# Shaping a minibinder against a bacterial NTPase

Our target is an NTPase from a Saprospiraceae bacterium, possibly a single domain of the protein.

Target sequence: MSRIIVITGPVQSGKTSILLHIFKDRKDVSGFLCPDVNGLRCFFDLNSKELLEFELPSKGNSLSLISIGKFSFRSDIFAKAKRMISQASDISSSFFIIDEIGKLELRGQGLEPELKIMLHERTSNINTLIVVVRDYLLDDVIKRYSLSDAVVIHIDDKDQILNFC

Starting minibinder, 83 residues: SKEEEEERKEKVARYVRILKYALKKALKKGKISKETMKKLFKELDKIQKSGSWEELVEFFKKNKEFSKIFGQIGMIIAMLANN

All structures and binding effects here are computed, and none has been measured.

The starting design meets the target with two helices. Helix 1 lies against the target strand running from Lys49 to Glu53 and reaches the loop around Val37 and Asn38. Helix 5 touches target Pro35, Asp36 and Phe44, along with a helix bearing Ser17, Leu20 and Lys24. Each trial makes one or more swaps in the parent, the best design up to that point.

## Trial 1: Position 76

With leucine in place of Ile76, predicted association is on par with the parent. Both isomers sit on helix 5 against target Leu20, Pro35 and Phe44. Leucine also reaches target Leu51, while binder Tyr15 loses a hydrogen bond to the target backbone. This nonpolar patch seems to accept either shape, and Ile76 stays.

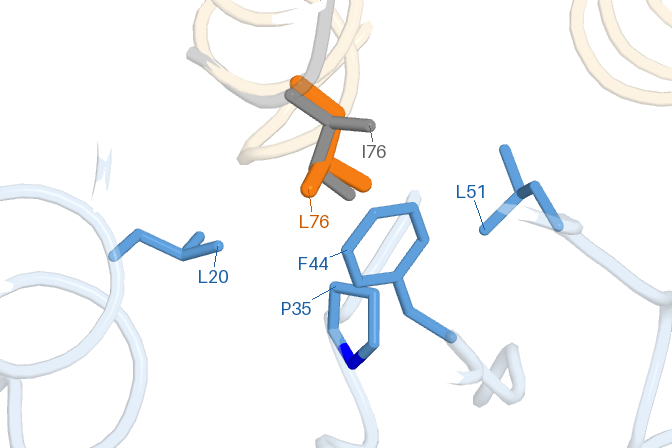
Leucine in place of Ile76 beside target Leu20, Pro35, Phe44 and Leu51, with the old side chain gray, the new one orange and target residues blue. The close-ups each come from a single predicted structure, whose polar contacts are dashed; only those that persist from model to model count as bonds in the text.

## Trial 2: Position 72

Valine in place of Gln72 raises predicted affinity. The glutamine, on helix 5, hydrogen-bonds to target Ser17 and Asp36. Valine gives up those bonds and rests against target Ser17, Leu20 and Pro35. Elsewhere, binder Ile18 gains contact with target Leu40 and binder Ile76 with target Leu51, although helix 1 loses some other contacts. Added nonpolar packing may outweigh the losses. This becomes the parent.

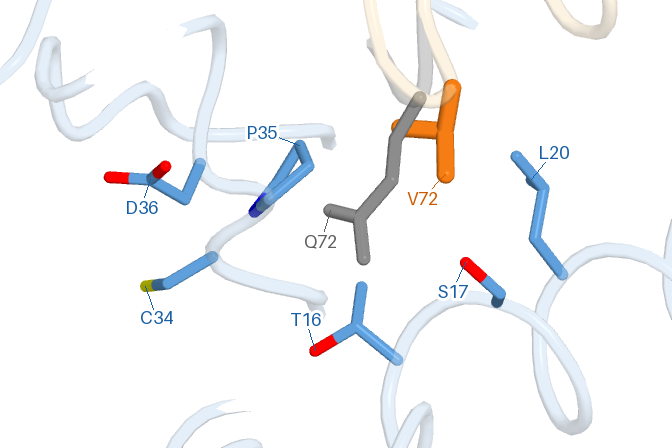
Valine in place of Gln72, with target Thr16, Ser17, Leu20, Pro35 and Asp36.

## Trial 3: Position 15

If the binder takes glutamate in place of Tyr15, its engagement will likely be severely impaired. The tyrosine on helix 1 lies against target Leu51, and without it no reliable bound arrangement emerges. A charged carboxylate is plausibly a poor substitute for a ring on this hydrophobic spot. Tyr15 stays.

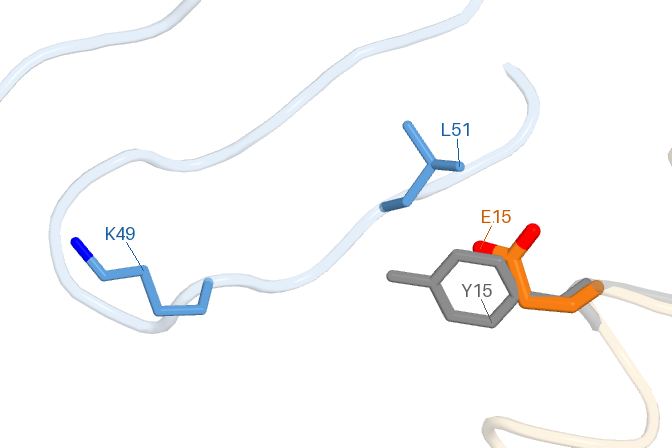
Glutamate in place of Tyr15, laid onto the parent's pose near target Lys49 and Leu51.

## Trial 4: Position 76

For valine in place of Ile76, modelled association roughly matches the parent. The shorter side chain keeps target Phe44 but no longer reaches Leu20 or Leu51. New contacts from binder Tyr15 and Met75 may compensate. The parent is unchanged.

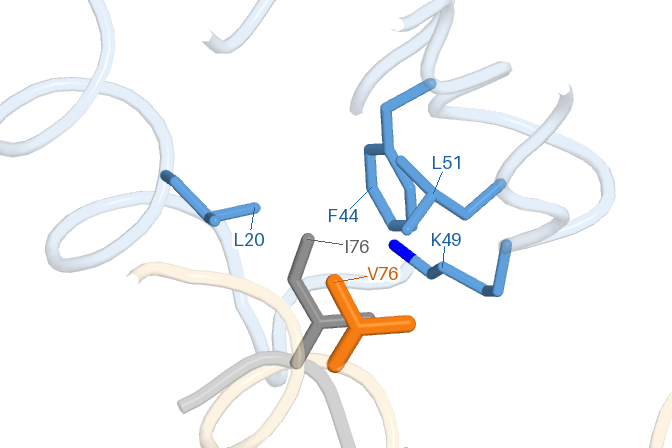
Valine in place of Ile76, with target Leu20, Phe44, Lys49 and Leu51.

## Trial 5: Position 76

Tryptophan in place of Ile76 sharply lowers predicted affinity, and the binder finds no convincing pose. The space among target Leu20, Phe44 and Leu51 accepts three aliphatic side chains, so the large, rigid indole probably overfills it. Ile76 is kept.

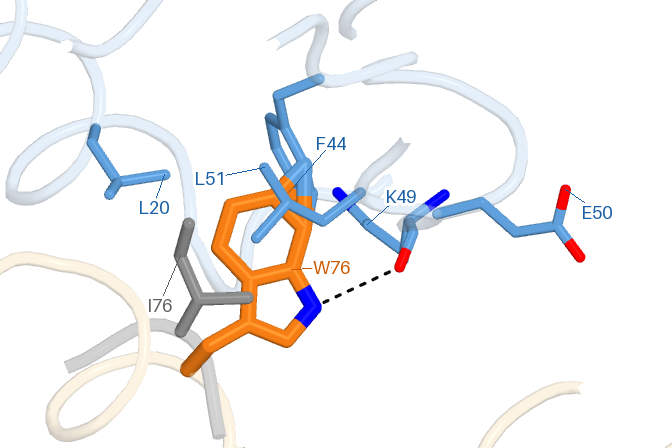
Tryptophan in place of Ile76, near target Leu20, Phe44 and Leu51.

## Trial 6: Positions 18, 31 and 70

With leucine in place of Ile18, glutamine in place of Lys31 and tyrosine in place of Phe70, engagement will likely be enhanced. On helix 1, Leu18 keeps target Leu51 and Glu53 but drops Val37, Leu40 and Cys42. Binder position 31, in a loop, makes no lasting contact either way. Position 70, on helix 4, goes from grazing target Val37 to grazing Asn38. The contacts do not explain the gain, and no single swap can claim it. All three carry forward.

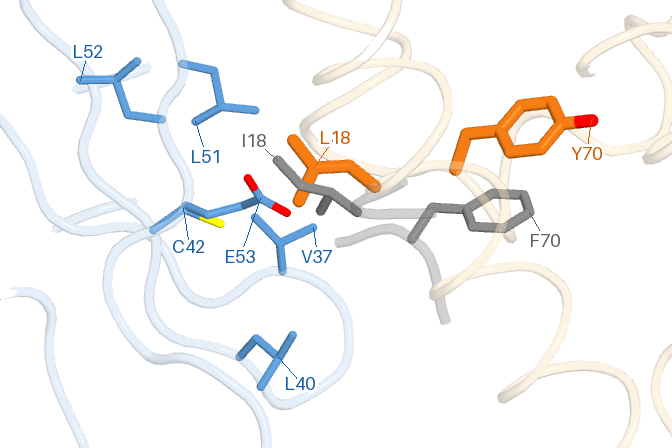
Leucine in place of Ile18 and tyrosine in place of Phe70, with target Val37, Leu40, Cys42, Leu51 and Glu53.

## Trial 7: Position 17

With glutamate in place of Arg17, predicted association is strongly disfavored. The arginine on helix 1 forms a salt bridge with target Glu53, and the variant cannot be placed with confidence. Reversing the charge likely turns attraction into repulsion. Arg17 stays.

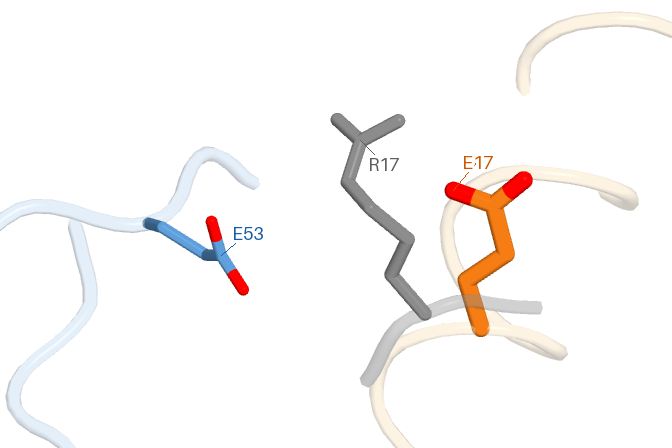
Glutamate in place of binder Arg17, with target Glu53.

## Trial 8: Position 75

Tyrosine in place of Met75 lowers predicted affinity. The methionine on helix 5 lies against target Leu20 and Lys24. Tyrosine keeps both and adds packing and a hydrogen bond with target His21, while binder Met79 loses target Lys49. Extra contacts do not guarantee a better design, and these leave the decline largely unexplained. Met75 stays.

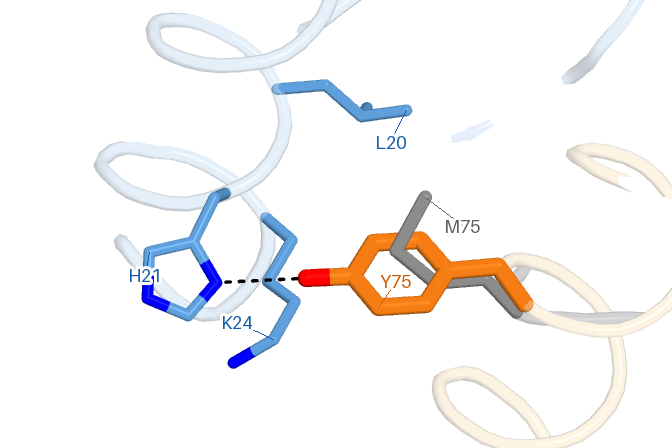
Tyrosine in place of Met75, with target Leu20, His21 and Lys24.

## Trial 9: Position 72

Given glutamate in place of Val72, the binder will likely engage the target better. Valine offers only packing, against target Leu20 and Pro35. Glutamate keeps Pro35, hydrogen-bonds to the side chain and backbone of target Ser17 and to the backbone of Asp36, and forms a salt bridge with target Arg41.

These gains apparently outweigh the nearby like charge of Asp36. The similarly shaped glutamine ranks below valine in trial 2, so charge may matter more than hydrogen bonding alone. Glu72 joins the parent.

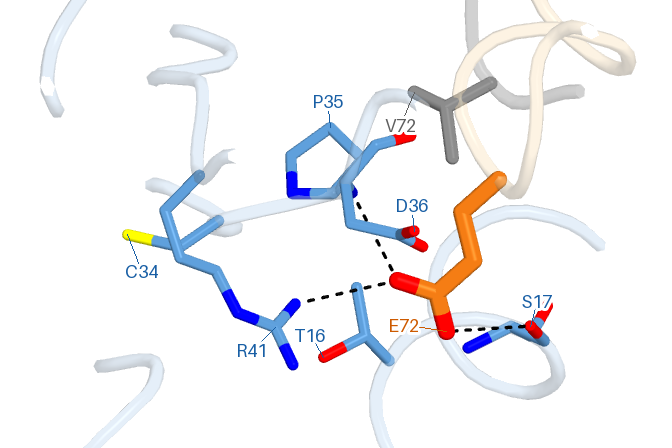
Glutamate in place of Val72, with the old binder laid onto the new pose near target Thr16, Ser17, Pro35, Asp36 and Arg41.

## Trial 10: Position 73

With glycine in place of Ile73, predicted association is favored over the parent. This helix 5 position loses its packing against target Pro35, Val37, Cys42 and Leu51 but keeps its backbone hydrogen bond with Asp36. Further along, binder Ile77 now meets target Leu51 and binder Leu80 meets target Lys49, while binder Met75 loses contacts. Glycine usually costs helix stability, but here removing bulk may let the helix settle more comfortably. Gly73 carries forward.

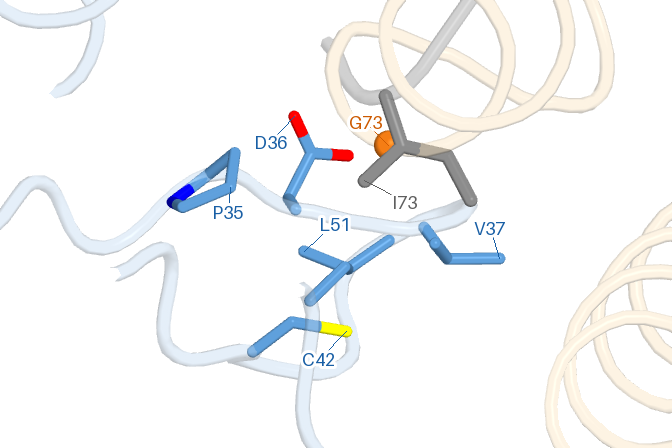
Glycine in place of Ile73, with target Pro35, Asp36, Val37, Cys42 and Leu51.

## Trial 11: Positions 22, 73 and 80

Asparagine in place of Ala22, aspartate in place of Gly73 and glutamine in place of Leu80 together lower predicted affinity drastically, leaving no dependable pose. In the parent, the backbones of Ala22 and Gly73 bond to target Asn38 and Asp36 respectively, and Leu80 leans on target Lys49. An aspartate beside target Asp36 could be both crowded and repelled, but the three effects cannot be separated. None is kept.

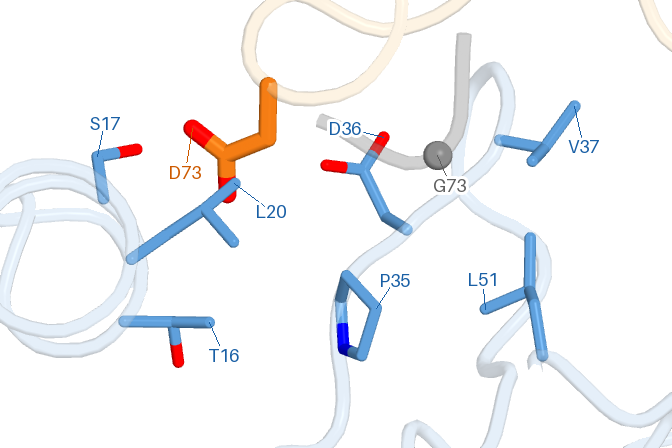
Aspartate in place of Gly73, laid onto the parent's pose near target Pro35, Asp36, Val37 and Leu51.

## Trial 12: Position 55

With lysine in place of Glu55, engagement will likely be preserved. Neither side chain on helix 3 makes steady contact with the target, which probably explains why this charge reversal matters so little. The parent stands.

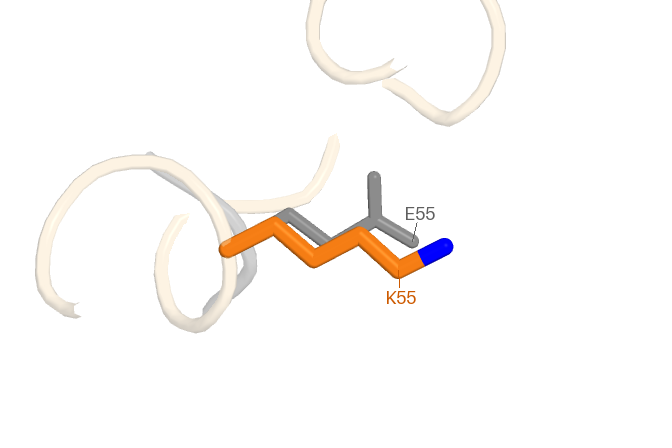
Lysine in place of Glu55, with no target residue close enough to draw.

## Trial 13: Position 73

For leucine in place of Gly73, modelled association is disfavored relative to the parent. Leucine touches target Val37, but the backbone hydrogen bond with Asp36 disappears. Binder Glu72 and Met75 gain contacts, while binder Leu18 loses target Val37 and binder Ile76 loses target Leu51. As with isoleucine, bulk here seems to interfere with how the helix sits. Gly73 stays.

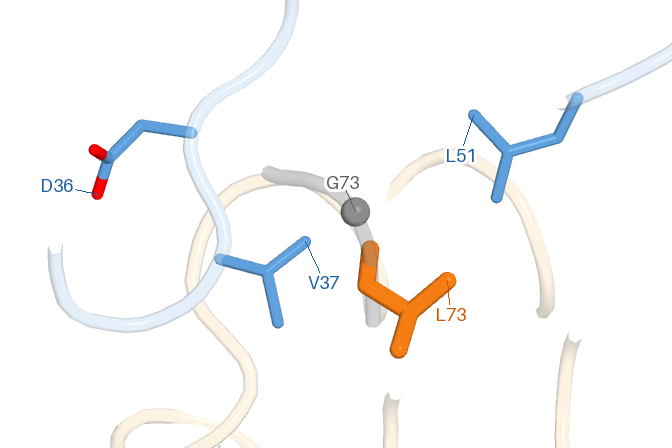
Leucine in place of Gly73, with target Asp36, Val37 and Leu51.

## Trial 14: Positions 14, 15 and 73

Asparagine in place of Arg14, methionine in place of Tyr15 and tyrosine in place of Gly73 cut predicted affinity steeply, and no credible complex forms. The parent's Arg14 makes a salt bridge with target Glu50, bonds to the backbone of Leu51 and lies along Leu52 and Glu53. Short, neutral asparagine is unlikely to do all that. Losing the ring at 15 or adding one at 73 could also be responsible. All three are dropped.

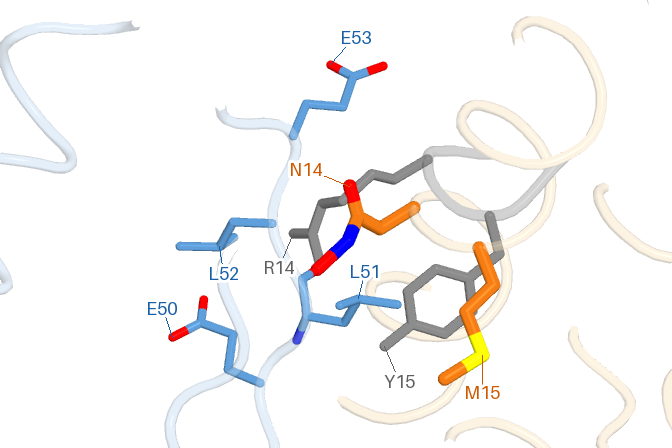
Asparagine in place of Arg14 and methionine in place of Tyr15, with target Glu50, Leu51, Leu52 and Glu53.

## Trial 15: Position 80

If the binder takes valine in place of Leu80, its engagement will likely hold about steady. Leucine, near the end of helix 5, rests on target Lys49, which valine only brushes. Binder Tyr15 and Met75 each pick up a contact, perhaps offsetting a small loss. Leu80 remains.

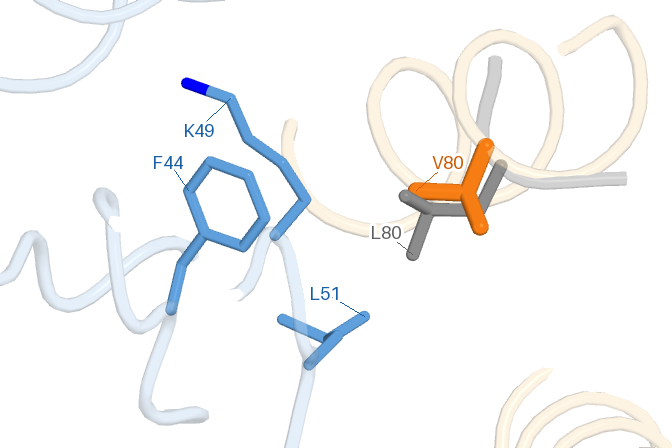
Valine in place of Leu80, with target Phe44, Lys49 and Leu51.

## Trial 16: Position 25

With tyrosine in place of Lys25, predicted association falls below the parent's. The lysine on helix 1 lies along target Asn38 and hydrogen-bonds to its backbone. Tyrosine rests on target Leu40 instead, and binder Leu18 loses target Val37. The ring's packing apparently fails to repay the lost hold on this loop. Lys25 stays.

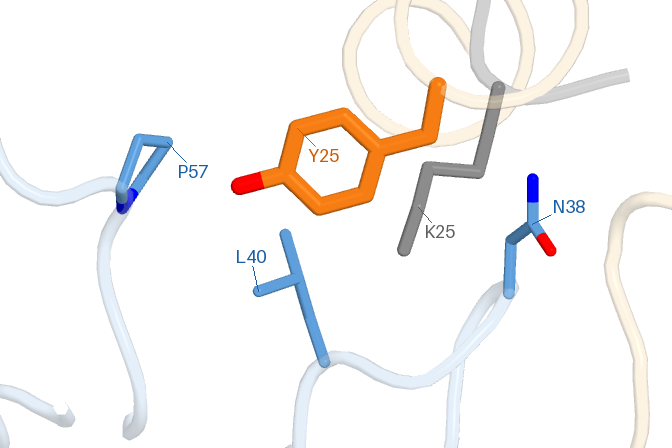
Tyrosine in place of binder Lys25, with target Asn38, Leu40 and Pro57.

## Trial 17: Positions 25, 29 and 79

Leucine in place of each of Lys25, Lys29 and Met79 greatly lowers predicted affinity, with no trustworthy pose. Both lysines hydrogen-bond to target Asn38, which leucine side chains cannot do, and Met79 touches target Lys24. Losing those bonds is a plausible cause, though no swap is tested alone. The parent is retained.

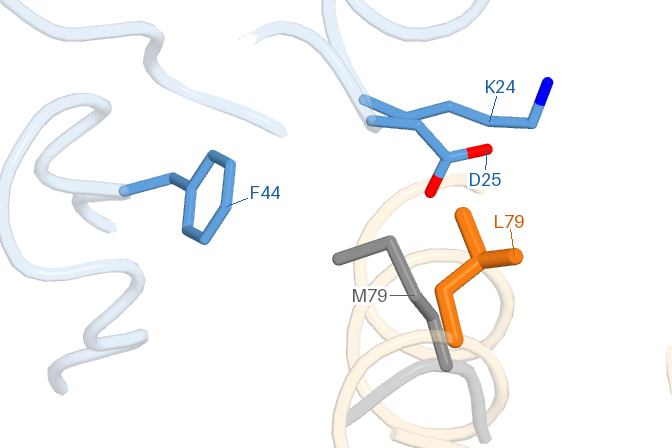
Leucine in place of Met79, with target Lys24, Asp25 and Phe44.

## Trial 18: Position 15

With leucine in place of Tyr15, engagement will likely be badly impaired. Leucine still touches target Leu51, and binder Met75 and Met79 even gain contacts, so the contacts alone do not explain the drop. Taken with the glutamate result, this suggests that tyrosine's size, ring or hydroxyl supplies something that hydrophobicity alone does not. Tyr15 stays.

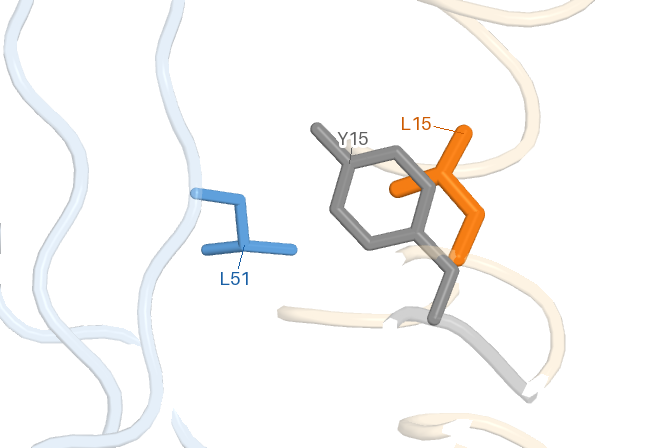
Leucine in place of Tyr15, with target Leu51.

## The final design

The best design comes from trial 10. It carries Leu18, Gln31, Tyr70, Glu72 and Gly73, has a confidently modelled interface, and is predicted to bind far better than the start.

Final sequence: SKEEEEERKEKVARYVRLLKYALKKALKKGQISKETMKKLFKELDKIQKSGSWEELVEFFKKNKEFSKIYGEGGMIIAMLANN

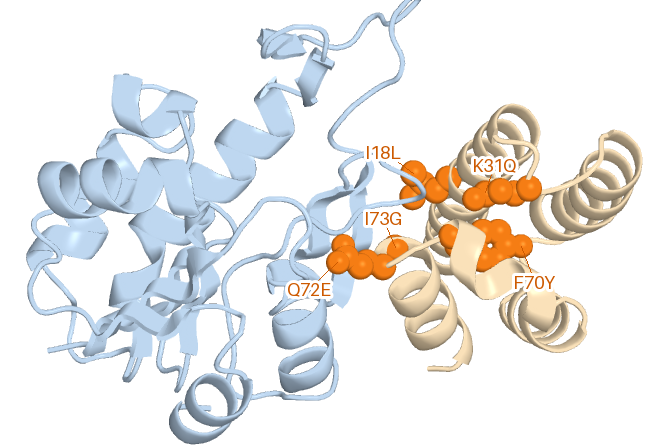
The final complex, with the target pale blue, the binder pale orange and side chains that differ from the start as orange spheres.

## What this target wants

On binder helix 1, the predictions favor positive side chains facing the target's acidic strand: Arg17 for Glu53 and, on less direct evidence, Arg14 for Glu50. They favor tyrosine at 15 over target Leu51 and lysine at 25 against target Asn38, a residue that binder Lys29 also bonds to. Binder Leu18 and Tyr21 supply nonpolar packing between these anchors.

On binder helix 5, they favor glutamate at 72 beside target Ser17, and glycine at 73, close to the backbone of target Asp36. Position 76 suits a modest aliphatic side chain facing target Phe44, methionine is preferred to tyrosine at 75, and position 80 accepts leucine or valine.

The changes predicted to hurt, and so to avoid, are a negative charge at binder position 17, glutamate or leucine at 15, tyrosine at 25, bulk at 73 and tryptophan at 76.